Student: The target is a cupin domain-containing protein from a Candidatus Woesearchaeota archaeon.

Target sequence: MKKLSLSELNFEERYTYVKNIPFDEKDLNCKGSKFQIVKFKPQTNIKPHYHKKTNEIFYILKGNGAIILNNIKFRCKPDDFFLCEPNDVHEFVNDTNEEFVILIFKTNEEEGDMYWV

Starting minibinder: QAAIKAEIERLAAEYNDDAEDLYAAVQHELERLREQGKLTPAEVEELYRYAQEQFRARHARKAANQ

A model of the two together, with the target as the first chain:
Amino acid sequence: MKKLSLSELNFEERYTYVKNIPFDEKDLNCKGSKFQIVKFKPQTNIKPHYHKKTNEIFYILKGNGAIILNNIKFRCKPDDFFLCEPNDVHEFVNDTNEEFVILIFKTNEEEGDMYWV
Amino acid sequence: QAAIKAEIERLAAEYNDDAEDLYAAVQHELERLREQGKLTPAEVEELYRYAQEQFRARHARKAANQ
């Protein structure tokens, strides 16, 4: 059993965002699974990409950034959540002056399963 | 251009285990250079493709060595 709070996490720098992976596939006993928290810095974005096998859940914890899924723009708010399936082209945009904080849960992830657009 | 491709190769080696982290790092570096006037938009697109090629080549080598 493990219990964590966001305030306990040490986030690692990734240029556009900071990230922590509280639970990985070893914790979850499920290969290709990852429970991660990502904080997008103000006025940043990640260009569109997709996966051929990986599923992702995006759960909005804080902020009002945008997610573009298959060319459909969704303005986000806390407690919004999304299922991103294989081949769904997705893009993250934080066009605000605050952090955009997202829980990203991945399943069925395989090494190299990312395609740039 | 050779120096920039060498930097992309270094980033690909550093973030070999996380494709999203590599994409973010490459994006940040190329946009920084474009804003400084060191790269045109067309050069940025070419270097993105180069970075993707390096990522796939590294994963192909890893698969072959397992």

All structures and binding outcomes here are predictions from modelled interfaces, not measurements.

In the first trial, does Y48H weaken the binder?

Tutor: No, predicted binding is about equivalent, so the starting design stays. The binder's Y48, on helix 3, rests against target K47 and W116. The smaller histidine keeps only W116, suggesting that this contact with K47 adds little.

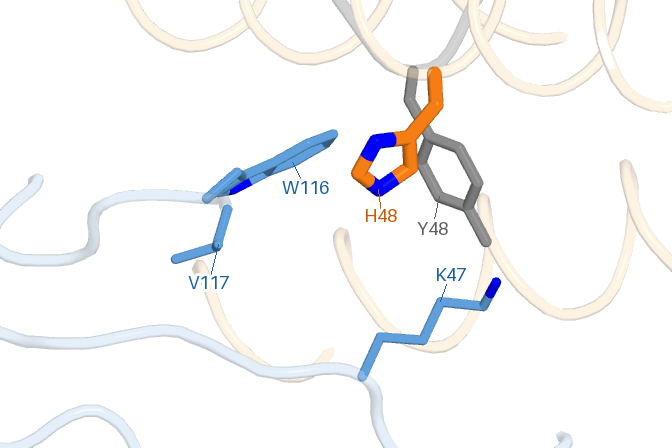
Y48H beside target K47, W116 and V117, with the old side chain gray, the new one orange and target residues blue. Only one of the repeated predictions is pictured each time, with dashes for its possible hydrogen bonds; the text counts only contacts that most of the models share.

Student: Would switching to A19Q+V26W improve the design?

Tutor: Yes, a large predicted improvement, and both mutations carry forward. Both sit on helix 2. Q19 keeps alanine's contact with target M114 and adds hydrogen bonds to the loop backbone at target E110 and G112. W26 meets target W116 as valine did, but offers a broader surface. The binder's Y23 and Q52 also gain hydrogen bonds to the target backbone. The pair probably holds this loop more firmly, though neither mutation can take the credit alone.

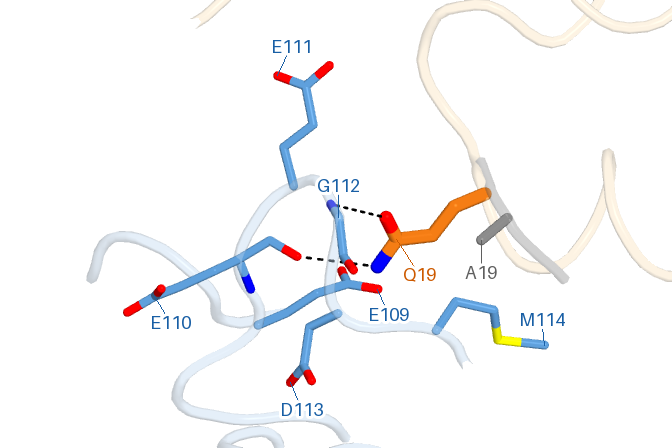
A19Q beside the target loop from E109 to M114.

Student: Does Y48F improve affinity over the best design so far?

Tutor: No, predicted affinity is steady, and Y48 stays. Phenylalanine keeps the contacts with target K47 and W116 and adds a backbone hydrogen bond to W116. The tyrosine hydroxyl appears dispensable.

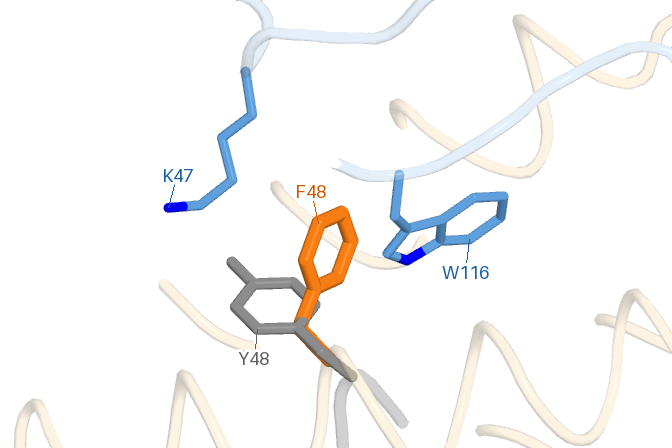
Y48F with target K47 and W116.

Student: Does Q27R hurt or help?

Tutor: It hurts predicted binding badly and is dropped. Q27, on helix 2, hydrogen-bonds to target N45 and to the backbone of N45 and K47, while lying against I46 and K47. The arginine variant cannot be placed reliably on the target. A longer, positive side chain may be unable to reproduce the amide's bonds, especially beside a lysine.

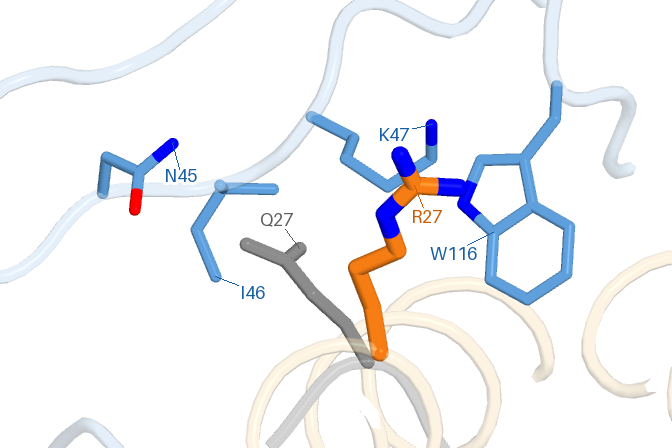
Q27R laid onto the earlier design's pose, with target N45, I46, K47 and W116.

Student: True or false: A25L+E31I makes a weaker binder.

Tutor: True, it is predicted to be far weaker. On helix 2, A25 sits against target Y15, while E31 only grazes target N45. No dependable bound arrangement emerges for the variant. Leucine may crowd target Y15, but this trial cannot separate the two mutations.

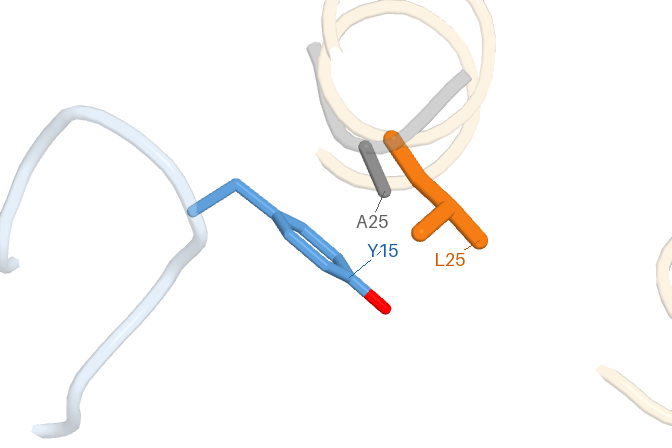
A25L next to target Y15.

Student: Does Q27W weaken binding?

Tutor: Yes, predicted binding is much weaker. The variant's placement is uncertain, so its contacts are unknown. Like arginine, tryptophan is larger than glutamine and lacks its amide, which suggests that the backbone of target N45 and K47 needs a compact partner able to both donate and accept hydrogen bonds.

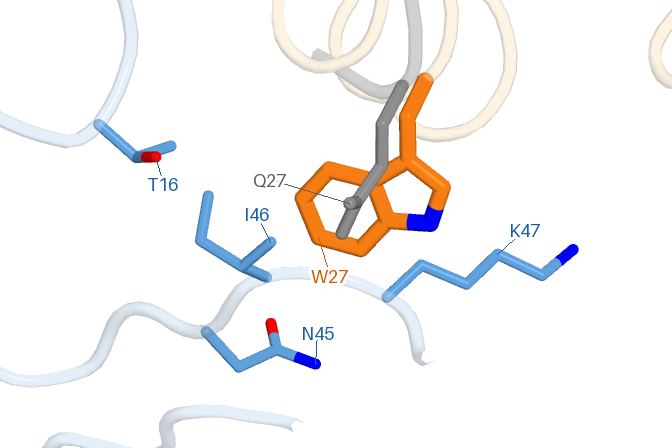
Q27W among target T16, N45, I46 and K47.

Student: Would D21E+K62P improve on the best design so far?

Tutor: No, it is a predicted setback. D21, on helix 2, forms salt bridges with target R14 and K19 and a hydrogen bond with Y17. The longer glutamate keeps R14 and touches Y17, but loses the K19 bridge and the hydrogen bond. On helix 3, proline gives up K62's salt bridge to target E111 and may disturb the helix, where H59 also loses its bond to the E111 backbone. Either mutation could be responsible.

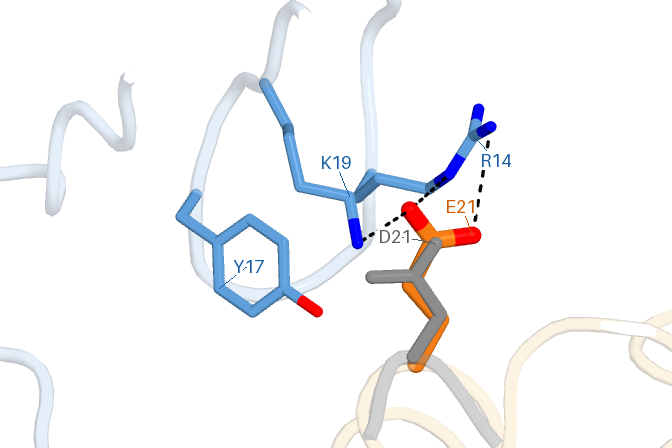
D21E with target R14, Y17 and K19.

Student: Does Q19I+K62L improve affinity?

Tutor: No, predicted affinity drops. Isoleucine lies against target G112 and M114, but its side chain cannot make glutamine's hydrogen bonds to the backbone. Leucine loses the salt bridge to target E111 and finds no lasting contact. Both remove polar partners from an acidic loop, a plausible cost that cannot be divided between them.

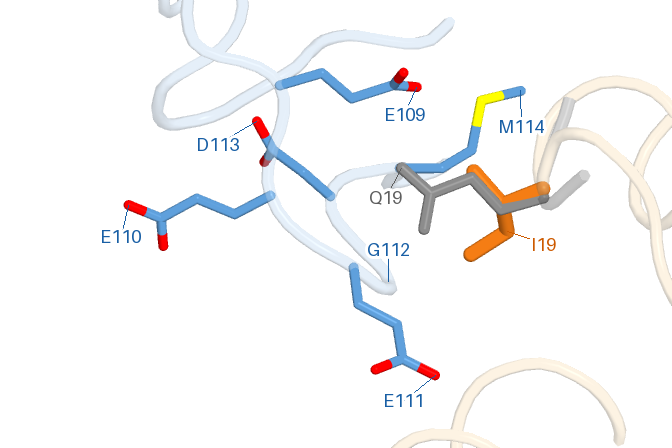
Q19I alongside target residues E109 to M114.

Student: Say whether E14L hurts or helps.

Tutor: Neither, by prediction, so E14 stays. This helix 1 residue only brushes target Y15, and leucine makes no consistent contact. The position seems too peripheral to matter much.

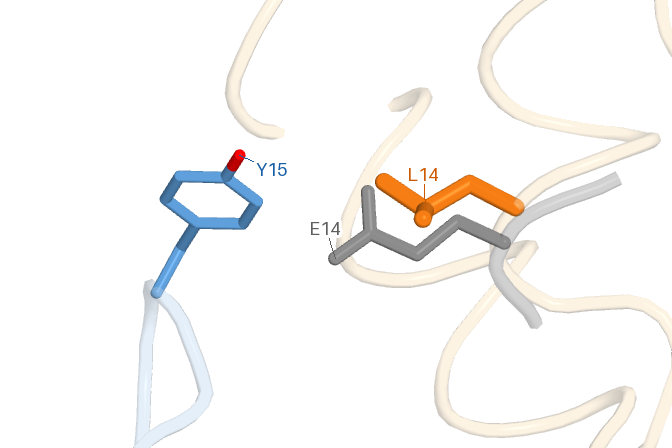
E14L near target Y15.

Student: True or false: Q19H+A25F weakens binding.

Tutor: True, predicted binding falls sharply, and the variant has no trustworthy pose. Histidine may miss Q19's hydrogen bonds to target E110 and G112, and phenylalanine may be too bulky where A25 meets target Y15. Without a pose, both explanations are tentative.

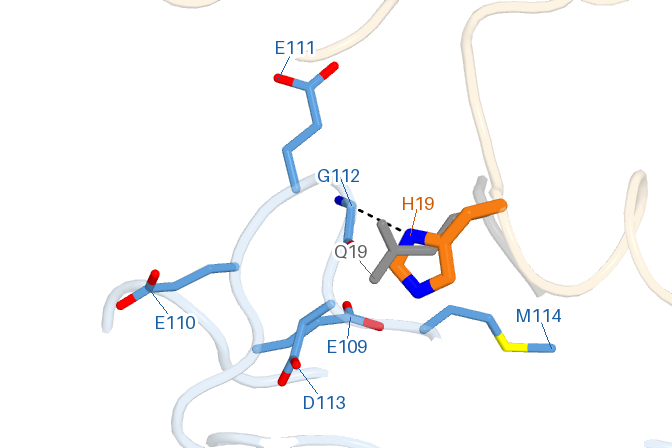
Q19H by the target's E109 to M114 loop.

Student: Does E20A make this a weaker binder?

Tutor: Yes, far weaker in the prediction. E20, on helix 2, lies close to the target's negative E56 and E109, which might look unfavorable, but it also forms a salt bridge with target K106. Alanine keeps only the contact with target M114. The bridge apparently outweighs any repulsion.

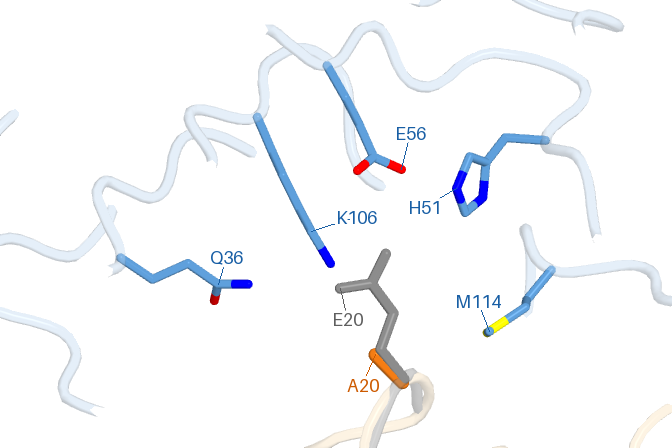
E20A with target Q36, H51, E56, K106 and M114.

Student: Would swapping in A25V be an improvement?

Tutor: No, a large predicted setback. Valine touches target Y15 just as alanine does, and the binder's A51 gains a contact with target W116, so the contacts don't explain the loss. Every variant with a larger residue at 25 has fared badly, hinting at limited room. Valine also suits a helix less well.

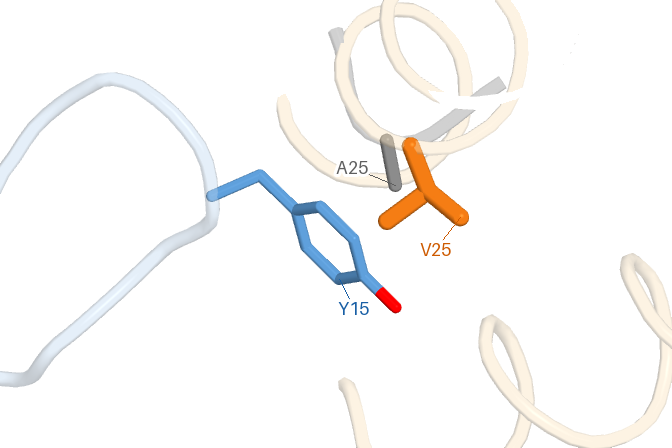
A25V beside target Y15.

Student: Does affinity improve with E20T+F55W?

Tutor: No, predicted affinity drops steeply. Threonine replaces the salt bridge to target K106 with a hydrogen bond. On helix 3, F55 rests on target G112 and M114, whereas tryptophan hardly touches them. The binder's Y23 and H59 also lose hydrogen bonds to that loop's backbone. Losing the charge fits the E20A result, but F55W may contribute too.

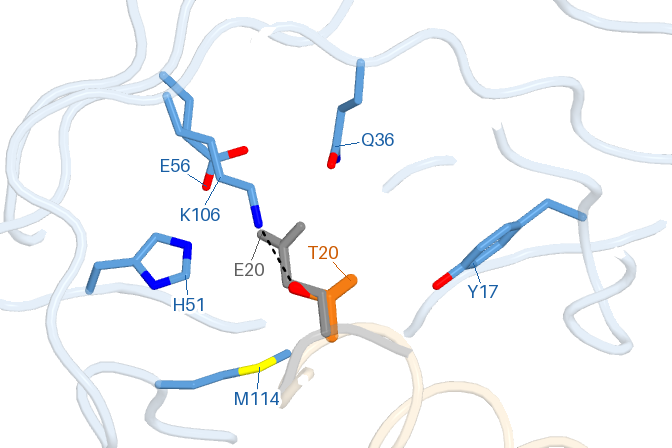
E20T among target Y17, Q36, H51, E56, K106 and M114.

Student: Does D21Q help or hurt?

Tutor: It hurts greatly in the prediction. Glutamine still leans on target R14, but loses aspartate's salt bridges to R14 and K19 and its hydrogen bond to Y17. The binder's D18 and E20 pick up bridges to R14 and K19 respectively, evidently without compensating. This basic patch seems to prefer a short acid at 21.

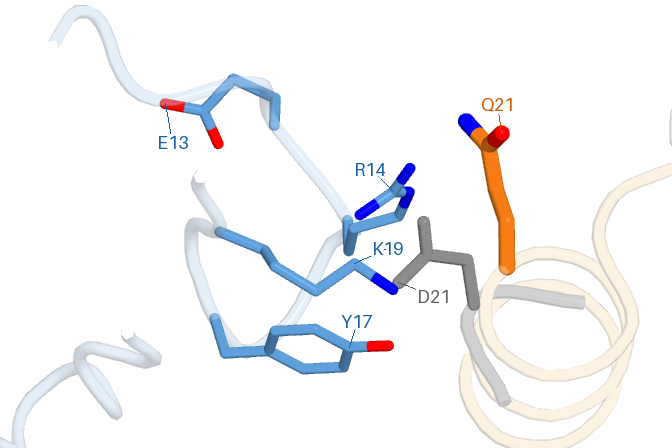
D21Q with target E13, R14, Y17 and K19.

Student: True or false: K62R makes the binder weaker.

Tutor: False, it is predicted to be stronger, and R62 joins the best design so far. Like lysine, arginine lies against target E111 and forms a salt bridge with it. Elsewhere, the binder's E20 gains a hydrogen bond to target Q36 and is no longer close to E109, although it loses contact with M114, as the binder's H59 does with E111. Arginine's broad guanidinium group may pair better with the carboxylate, but the contacts don't settle the cause.

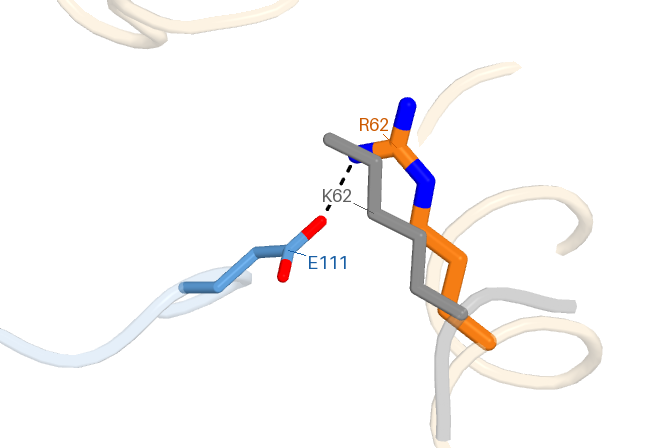
K62R beside target E111.

Student: Does N16A+H28Y weaken that design?

Tutor: No, predicted binding is equivalent, and neither mutation is kept. Position 16, in a binder loop, has no stable target contact as either residue. On helix 2, tyrosine rests on target Y15 as histidine did, while A25 loses its contact there. One ring seems to stand in for the other.

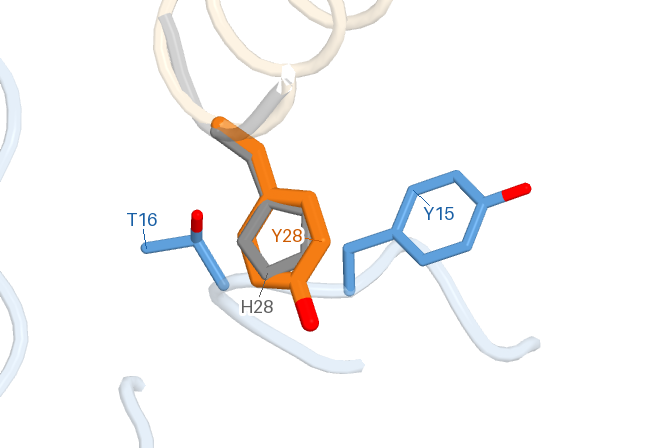
H28Y with target Y15 and T16.

Student: Which design is best overall?

Tutor: The one carrying A19Q+V26W+K62R. It is predicted to bind far better than the start, with a confidently modelled interface.

Its sequence: QAAIKAEIERLAAEYNDDQEDLYAAWQHELERLREQGKLTPAEVEELYRYAQEQFRARHARRAANQ

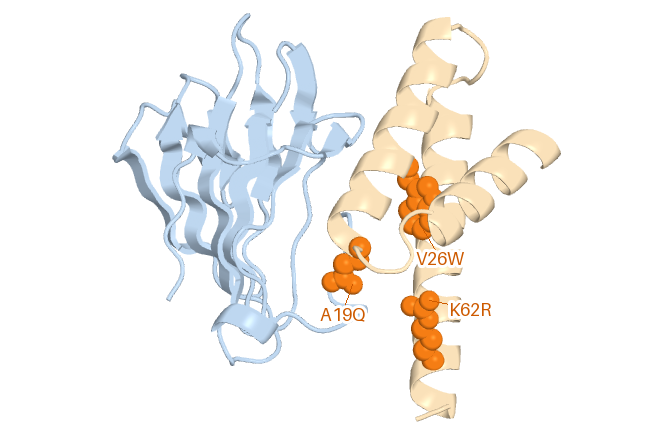
The whole final complex, with the target pale blue, the binder pale orange and side chains that differ from the start as orange spheres.

Student: What does this target want from a binder?

Tutor: The predictions favor a close hold on the target loop from E110 to W116. Binder Q19 bonds to its backbone and W26 meets W116, a benefit seen only as a pair. Y23 and F55 add aromatic contacts with target M114, and R62 pairs with target E111.

Along helix 2, they favor glutamate at 20 for target K106, aspartate at 21 for target R14, Y17 and K19, a small alanine at 25 against target Y15, and glutamine at 27 for the backbone of target N45 and K47. Binder positions 14, 16, 28 and 48 tolerate the mutations tried, without gain.

They argue against removing the charge at 20 or 21 and against adding bulk at 25 or 27. Nonpolar replacements at 19 and 62 also look unfavorable, though that evidence comes only from paired mutations.